# Side-chain substitutions in a nanobody against a MerR-family regulator

The target is a MerR-family transcriptional regulator from Liquorilactobacillus satsumensis.

Target sequence: MYTIQKVAEIVQLSPHTVRFYAKKGLFPRITRDQHNVRLFSNKDLEYVEIVKALRTTGMSLRDIKKYIDLCEQGEATVEQRYQIMKAEVDKSAAKLAESHRQHELLAEKLKYYQQARLKGEKQIMWAPQHRWTVFNED

Starting nanobody, numbered sequentially rather than by an antibody scheme: EVQLVESGGGVVQPGGSLRLSCVASRISVSFLTNAWYRQTPGNQRDWLATIHSSGGTVYADSVKGRFTVSRDNAKNTVYLQMNSLRPEDTALYYCRDILSGYWGQGTLVTVSS

A model of the two together, with the target as the first chain:
Amino acid sequence: MYTIQKVAEIVQLSPHTVRFYAKKGLFPRITRDQHNVRLFSNKDLEYVEIVKALRTTGMSLRDIKKYIDLCEQGEATVEQRYQIMKAEVDKSAAKLAESHRQHELLAEKLKYYQQARLKGEKQIMWAPQHRWTVFNED
Amino acid sequence: EVQLVESGGGVVQPGGSLRLSCVASRISVSFLTNAWYRQTPGNQRDWLATIHSSGGTVYADSVKGRFTVSRDNAKNTVYLQMNSLRPEDTALYYCRDILSGYWGQGTLVTVSS
């Protein structure tokens, strides 16, 4: 059995974060000792890792709790769990597409400056310090 | 998909040692939380050890001090070093990726006198 402090060390989270997740009900199987100290089993550490991983995707604590509550209900909820994860995959795909568009913008700017540095000052439209460049009119 | 392949099982005398391997594909083991389980006929799979994505390790009391889980990122492999083996350690050994829930196919360890 592990205290919050030990859990935080094992999974590399702050003790505050582990305690906050526990208060949100994300670890339904944890117990308390005679001094009311929260105790985590090795199985509870698996839930901590799952919560940690899902948080990195941007999934809300509310949706993570819903997912965990469905997991605790067993095989009857597999379809509901699928639908939650499908929604999160769709959100992630939208973020990926936006990040790809942002990358394309920067790549085109880089191509412009790659050509400008080869062709000299008349191809340079902008420089941050204005000491050695000439702006061209738009 | 993540795929896991265990190997290194075999027959060993009591008191002997074996090292099991679990090779992952399609994702680096440095991002995985991997656990080792074992199963005897007619029983559910028993948890043995976990290596967390952080590198932190935890063990079942039945194997603590005898088994060590580790990983080698260059070979994309998680290991279970088993020392001081006993006849009751005879089982089919599985590795599992905790986040995806996928299991390997298992590798058989037999400890016989």

None of these binders was made or assayed, so every structure and binding effect is a prediction.

## 1. T33R

The starting nanobody is the first template. Its T33, in CDR1, rests against and hydrogen-bonds to the target's E49. With T33R, predicted binding is improved, and the candidate becomes the template.

R33 keeps the contact and forms a salt bridge, so pairing a positive charge with this acidic helix residue probably helps. The binder's S53 also gains a backbone hydrogen bond to E49.

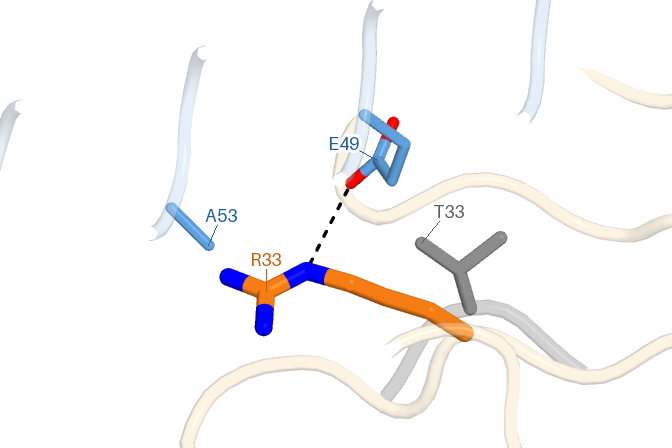
T33R beside target E49 and A53, with the old side chain gray, the new one orange and target residues blue. The close-ups each come from a single predicted structure, whose polar contacts are dashed; some don't hold up in repeat predictions, and the text doesn't count them.

## 2. R96G

In the template, R96 of CDR3 forms a salt bridge with the target's E46. Substituting glycine makes the candidate far less likely to bind, by the model.

No reliable binding position emerges. Glycine removes the charge and loosens the backbone, and either could matter. The template keeps R96.

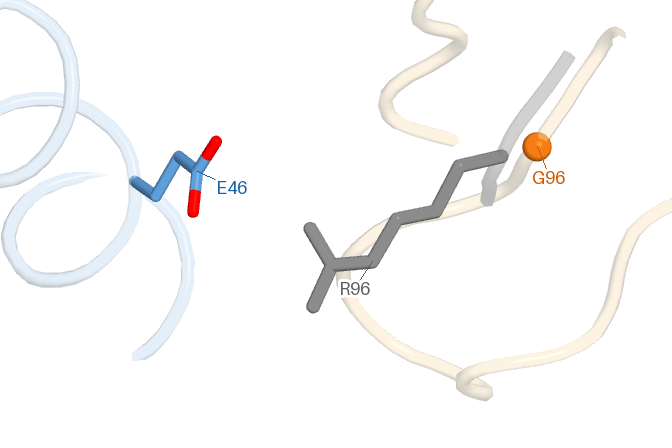
R96G with target E46.

## 3. A35G

A35, in CDR1, only grazes the target's E46. A35G is predicted to bind more weakly and is dropped.

G35 has no lasting contact with the target, and the binder's I98 loses touch with target E49, although H52 gains it. The alanine's methyl group may support the surrounding nanobody structure.

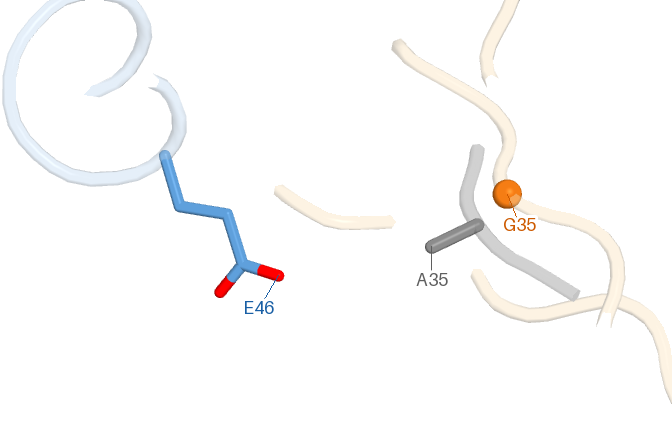
A35G with target E46.

## 4. V29I, R33T and G56T

In CDR1, V29 makes no consistent target contact, while R33 pairs with the target's E49. G56, in CDR2, brushes target I10. With all three substituted, predicted binding is essentially unchanged, and the template stays.

I29 remains off the interface, T33 trades the salt bridge for a hydrogen bond, and T56 sits against I10. That added contact may offset the lost charge pair, but other contacts shift too, and the effects cannot be separated.

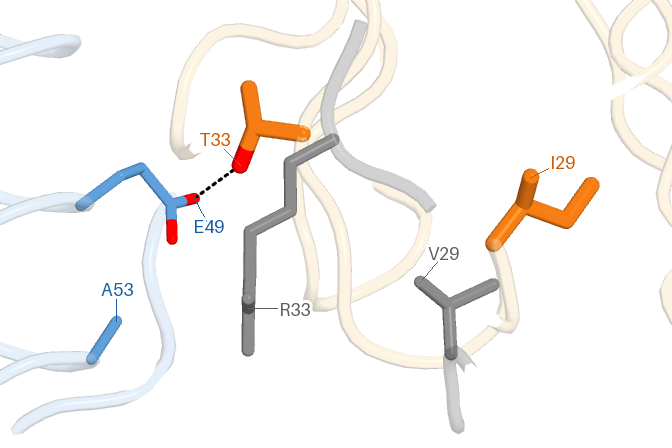
R33T and V29I, shown with target E49 and A53.

## 5. I98L

I98, in CDR3, lies against the target's E46 and E49. Its replacement by leucine is expected to reduce affinity sharply, so I98 is retained.

The model cannot place this candidate with confidence. Leucine has the same size and hydrophobicity but branches farther from the backbone, which suggests that shape matters here.

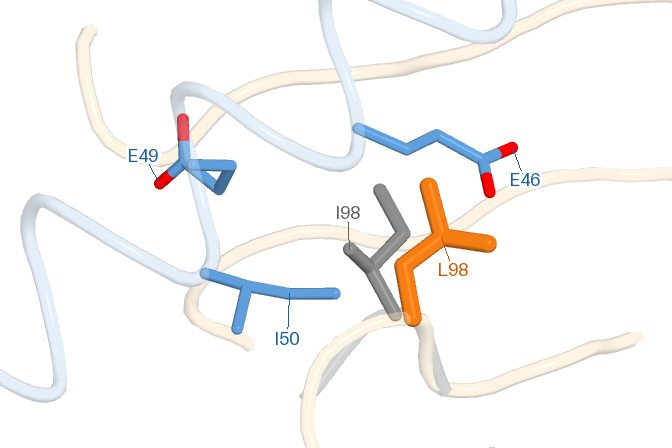
I98L laid onto the template's pose, with target E46, E49 and I50.

## 6. H52V, R96K and I98A

H52, in CDR2, touches the target's I10 and L45 and hydrogen-bonds to E49. In CDR3, R96 pairs with target E46, and I98 contacts E46 and E49. The triple substitution is far inferior by the score and is discarded.

The complex has no dependable arrangement. Lysine preserves a positive charge, but three interface side chains shrink at once, and none can be blamed individually.

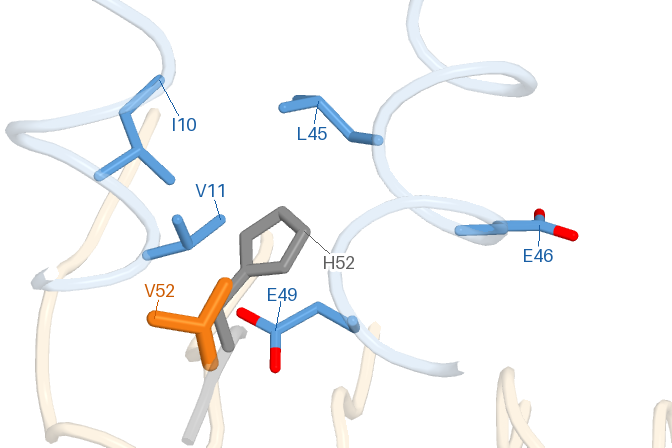
H52V among target I10, V11, L45, E46 and E49.

## 7. H52F and G56S

Both substitutions fall in CDR2, where H52 meets the target's I10, L45 and E49, and G56 skims I10. This candidate is predicted to bind much more tightly and takes over as the template.

F52 gives up the hydrogen bond to E49 but contacts I10, V11, L45 and E49. A nonpolar ring plausibly suits this largely hydrophobic patch between helices better than histidine does. S56 leans on I10 and hydrogen-bonds to its backbone, so it may contribute too. The binder's I98 exchanges its contact with target E49 for one with I50.

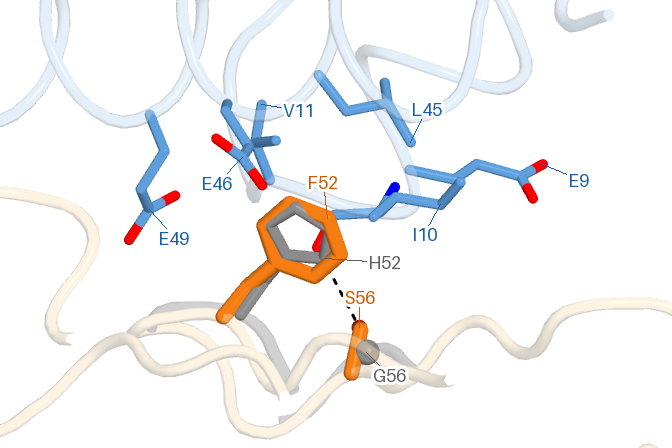
H52F and G56S with target E9, I10, V11, L45, E46 and E49.

## 8. R33T, S56I and V58A

R33 pairs with the target's E49, S56 bonds to the I10 backbone, and V58, in CDR2, covers target Y2 and L45. Predicted binding is greatly reduced by these substitutions, and none is kept.

I56 reaches target E9 and I10 but cannot make serine's hydrogen bond. T33 forfeits the salt bridge, and A58 only skirts target Y2 and N42. The binder's F52 also loses target V11. These losses probably add up.

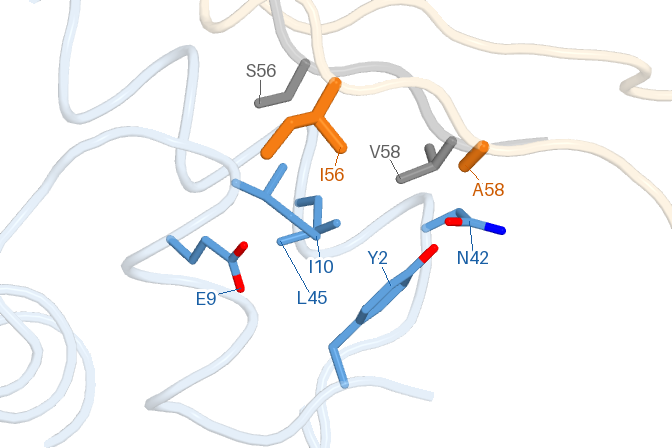
S56I and V58A with target Y2, E9, I10, N42 and L45.

## 9. R96L and L99R

In CDR3, R96 pairs with the target's E46, and L99 rests on target A53. By the model, the double substitution is much less likely to bind, leaving the template as it is.

No trustworthy pose is found. The candidate removes a charge from beside an acid and puts one beside a nonpolar surface, and either mismatch could be responsible.

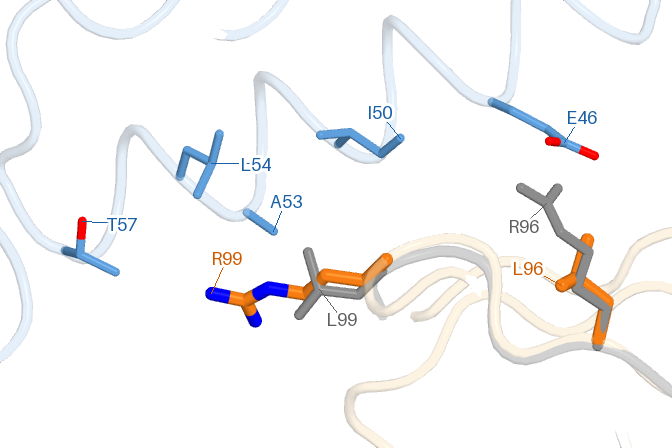
L99R and R96L laid onto the template's pose, with target E46, I50, A53, L54 and T57.

## 10. S53H

S53, in CDR2, hydrogen-bonds to the target's E49 and K52, with a further backbone bond to E49. Histidine here is expected to reduce affinity, so serine stays.

H53 retains only the backbone bond. The small hydroxyl seems to fit these charged neighbors in a way the larger ring cannot.

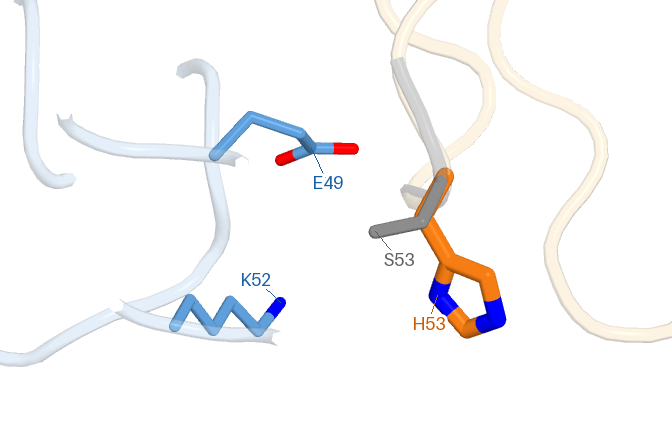
S53H with target E49 and K52.

## 11. S28T, R33T and V58A

S28, in CDR1, has no regular target partner. R33 pairs with the target's E49, and V58 contacts target Y2 and L45. The candidate is predicted to bind far more weakly and is set aside.

T28 stays clear of the target, the salt bridge disappears, and A58 makes only glancing contact. The binder's F52, S53 and S56 each lose an interaction too. Candidate 8 shares R33T and V58A, which casts suspicion on that pair without separating its members.

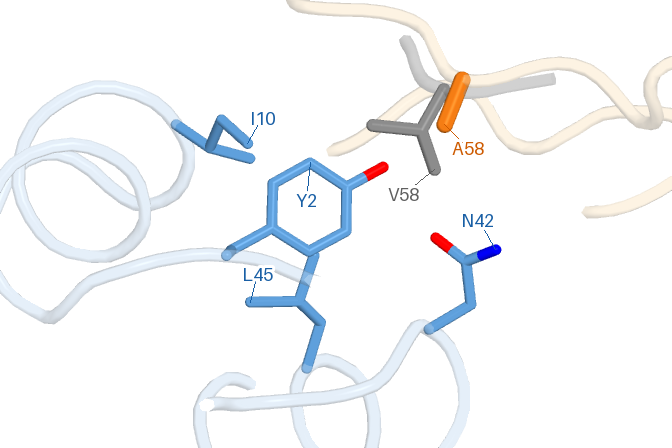
V58A with target Y2, I10, N42 and L45.

## 12. V29I and F52H

V29 lies away from the interface, whereas F52 touches the target's I10, V11, L45 and E49. Substituting both gives a markedly inferior candidate by the score, and the template stands.

H52 regains its hydrogen bond to E49 but loses V11, and the binder's framework Y37 loses a hydrogen bond to target E46. Since I29 still makes no stable contact, F52H is the likelier cause. This hints that phenylalanine drove much of candidate 7's gain.

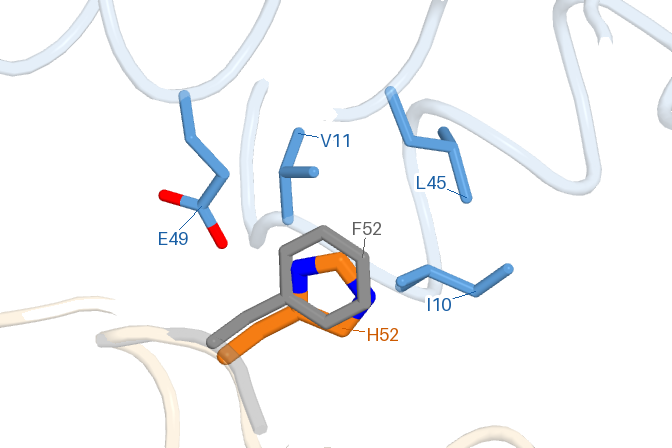
F52H with target I10, V11, L45 and E49.

## 13. S54Y, V58I and I98L

S54, in CDR2, bonds to the backbone of the target's I10 and touches Q12. V58 contacts target Y2 and L45, and I98 contacts E46 and I50. Predicted binding falls steeply with these substitutions, which are not carried forward.

The model finds no convincing complex. I98L had that effect alone in candidate 5, so the result says little about the other two.

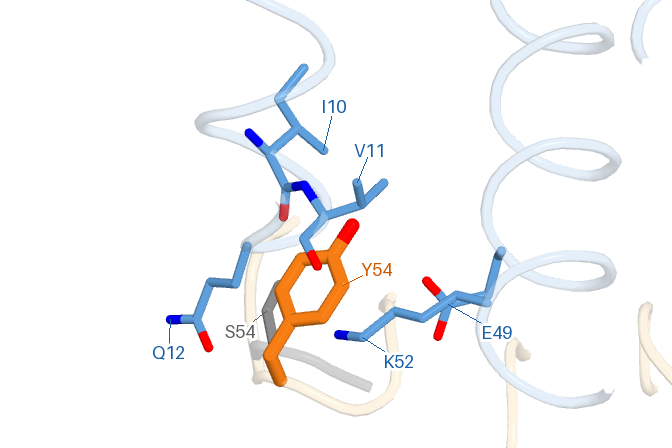
S54Y laid onto the template's pose, with target I10, V11, Q12, E49 and K52.

## 14. V58Y

V58 sits against the target's Y2 and L45. With tyrosine in its place, the candidate is far less likely to bind, by the model, and valine is kept.

Its placement on the target is uncertain. The large ring may not fit the space that valine occupies.

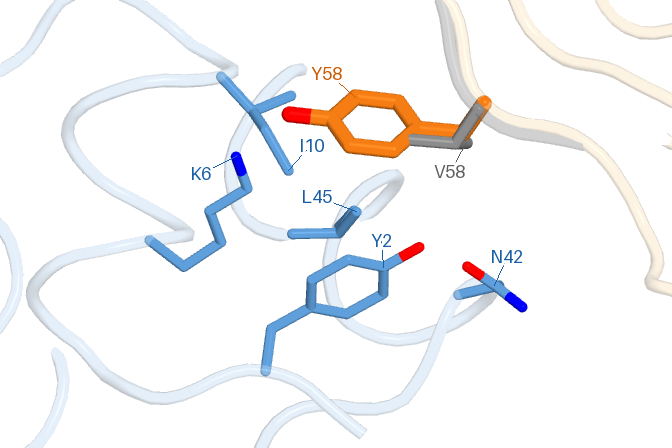
V58Y laid onto the template's pose, with target Y2, K6, I10, N42 and L45.

## 15. S56G, T57I and L99W

S56 bonds to the backbone of the target's I10, its CDR2 neighbor T57 has no persistent contact, and L99 touches target A53. Together, the substitutions are expected to enhance affinity, and this candidate becomes the template.

W99 spreads across target I50, A53 and L54, while the binder's V58 picks up target I10. G56 gives up its hydrogen bond, and I57 remains off the interface. The bonds from binder Y37 to target E46 and from binder S53 to target K52 also disappear. Tryptophan's broad nonpolar contact is the most plausible gain, though no candidate isolates it.

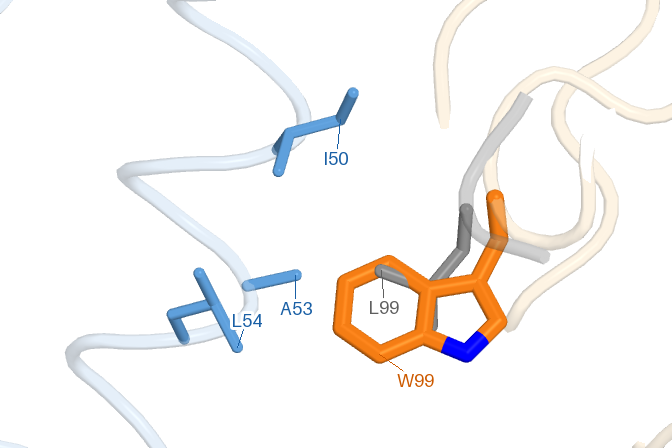
L99W with target I50, A53 and L54.

## What this target wants from a binder

Candidate 15 is the best overall. It differs from the start by T33R, H52F, T57I and L99W and is predicted to bind much more tightly, with a confidently modelled interface.

Final sequence: EVQLVESGGGVVQPGGSLRLSCVASRISVSFLRNAWYRQTPGNQRDWLATIFSSGGIVYADSVKGRFTVSRDNAKNTVYLQMNSLRPEDTALYYCRDIWSGYWGQGTLVTVSS

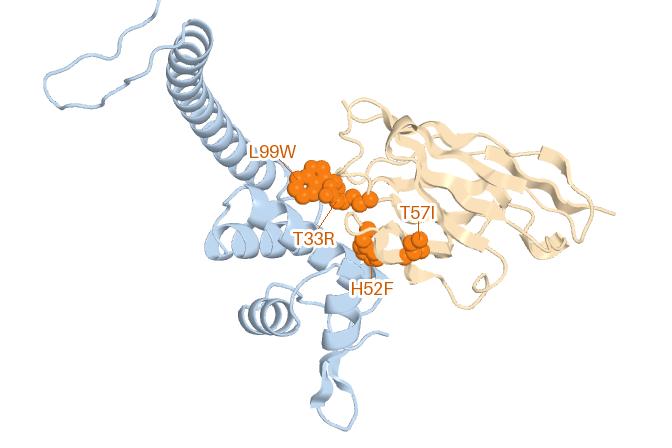
The final complex, with the target pale blue, the binder pale orange and side chains that differ from the start as orange spheres.

The predictions favor arginines at binder positions 33 and 96, paired with the target's E49 and E46. They also favor aromatic rings on two hydrophobic patches: F52 against target I10, V11 and L45, and probably W99 against I50, A53 and L54.

Around these, the favored side chains are compact. Binder S53 and S54 hydrogen-bond to target E49 and the I10 backbone, V58 fits against Y2, I10 and L45, and I98 lies against E46. Framework W47 keeps its contact with target N42, though it is never varied, and position 56 accommodates glycine or serine.

The clearest things to avoid, by the model, are glycine at binder position 96, leucine at 98 and tyrosine at 58. Glycine at 35 and histidine at 53 carry smaller predicted costs. Combinations that shrink V58 while removing R33, or that return histidine to position 52, are also disfavored.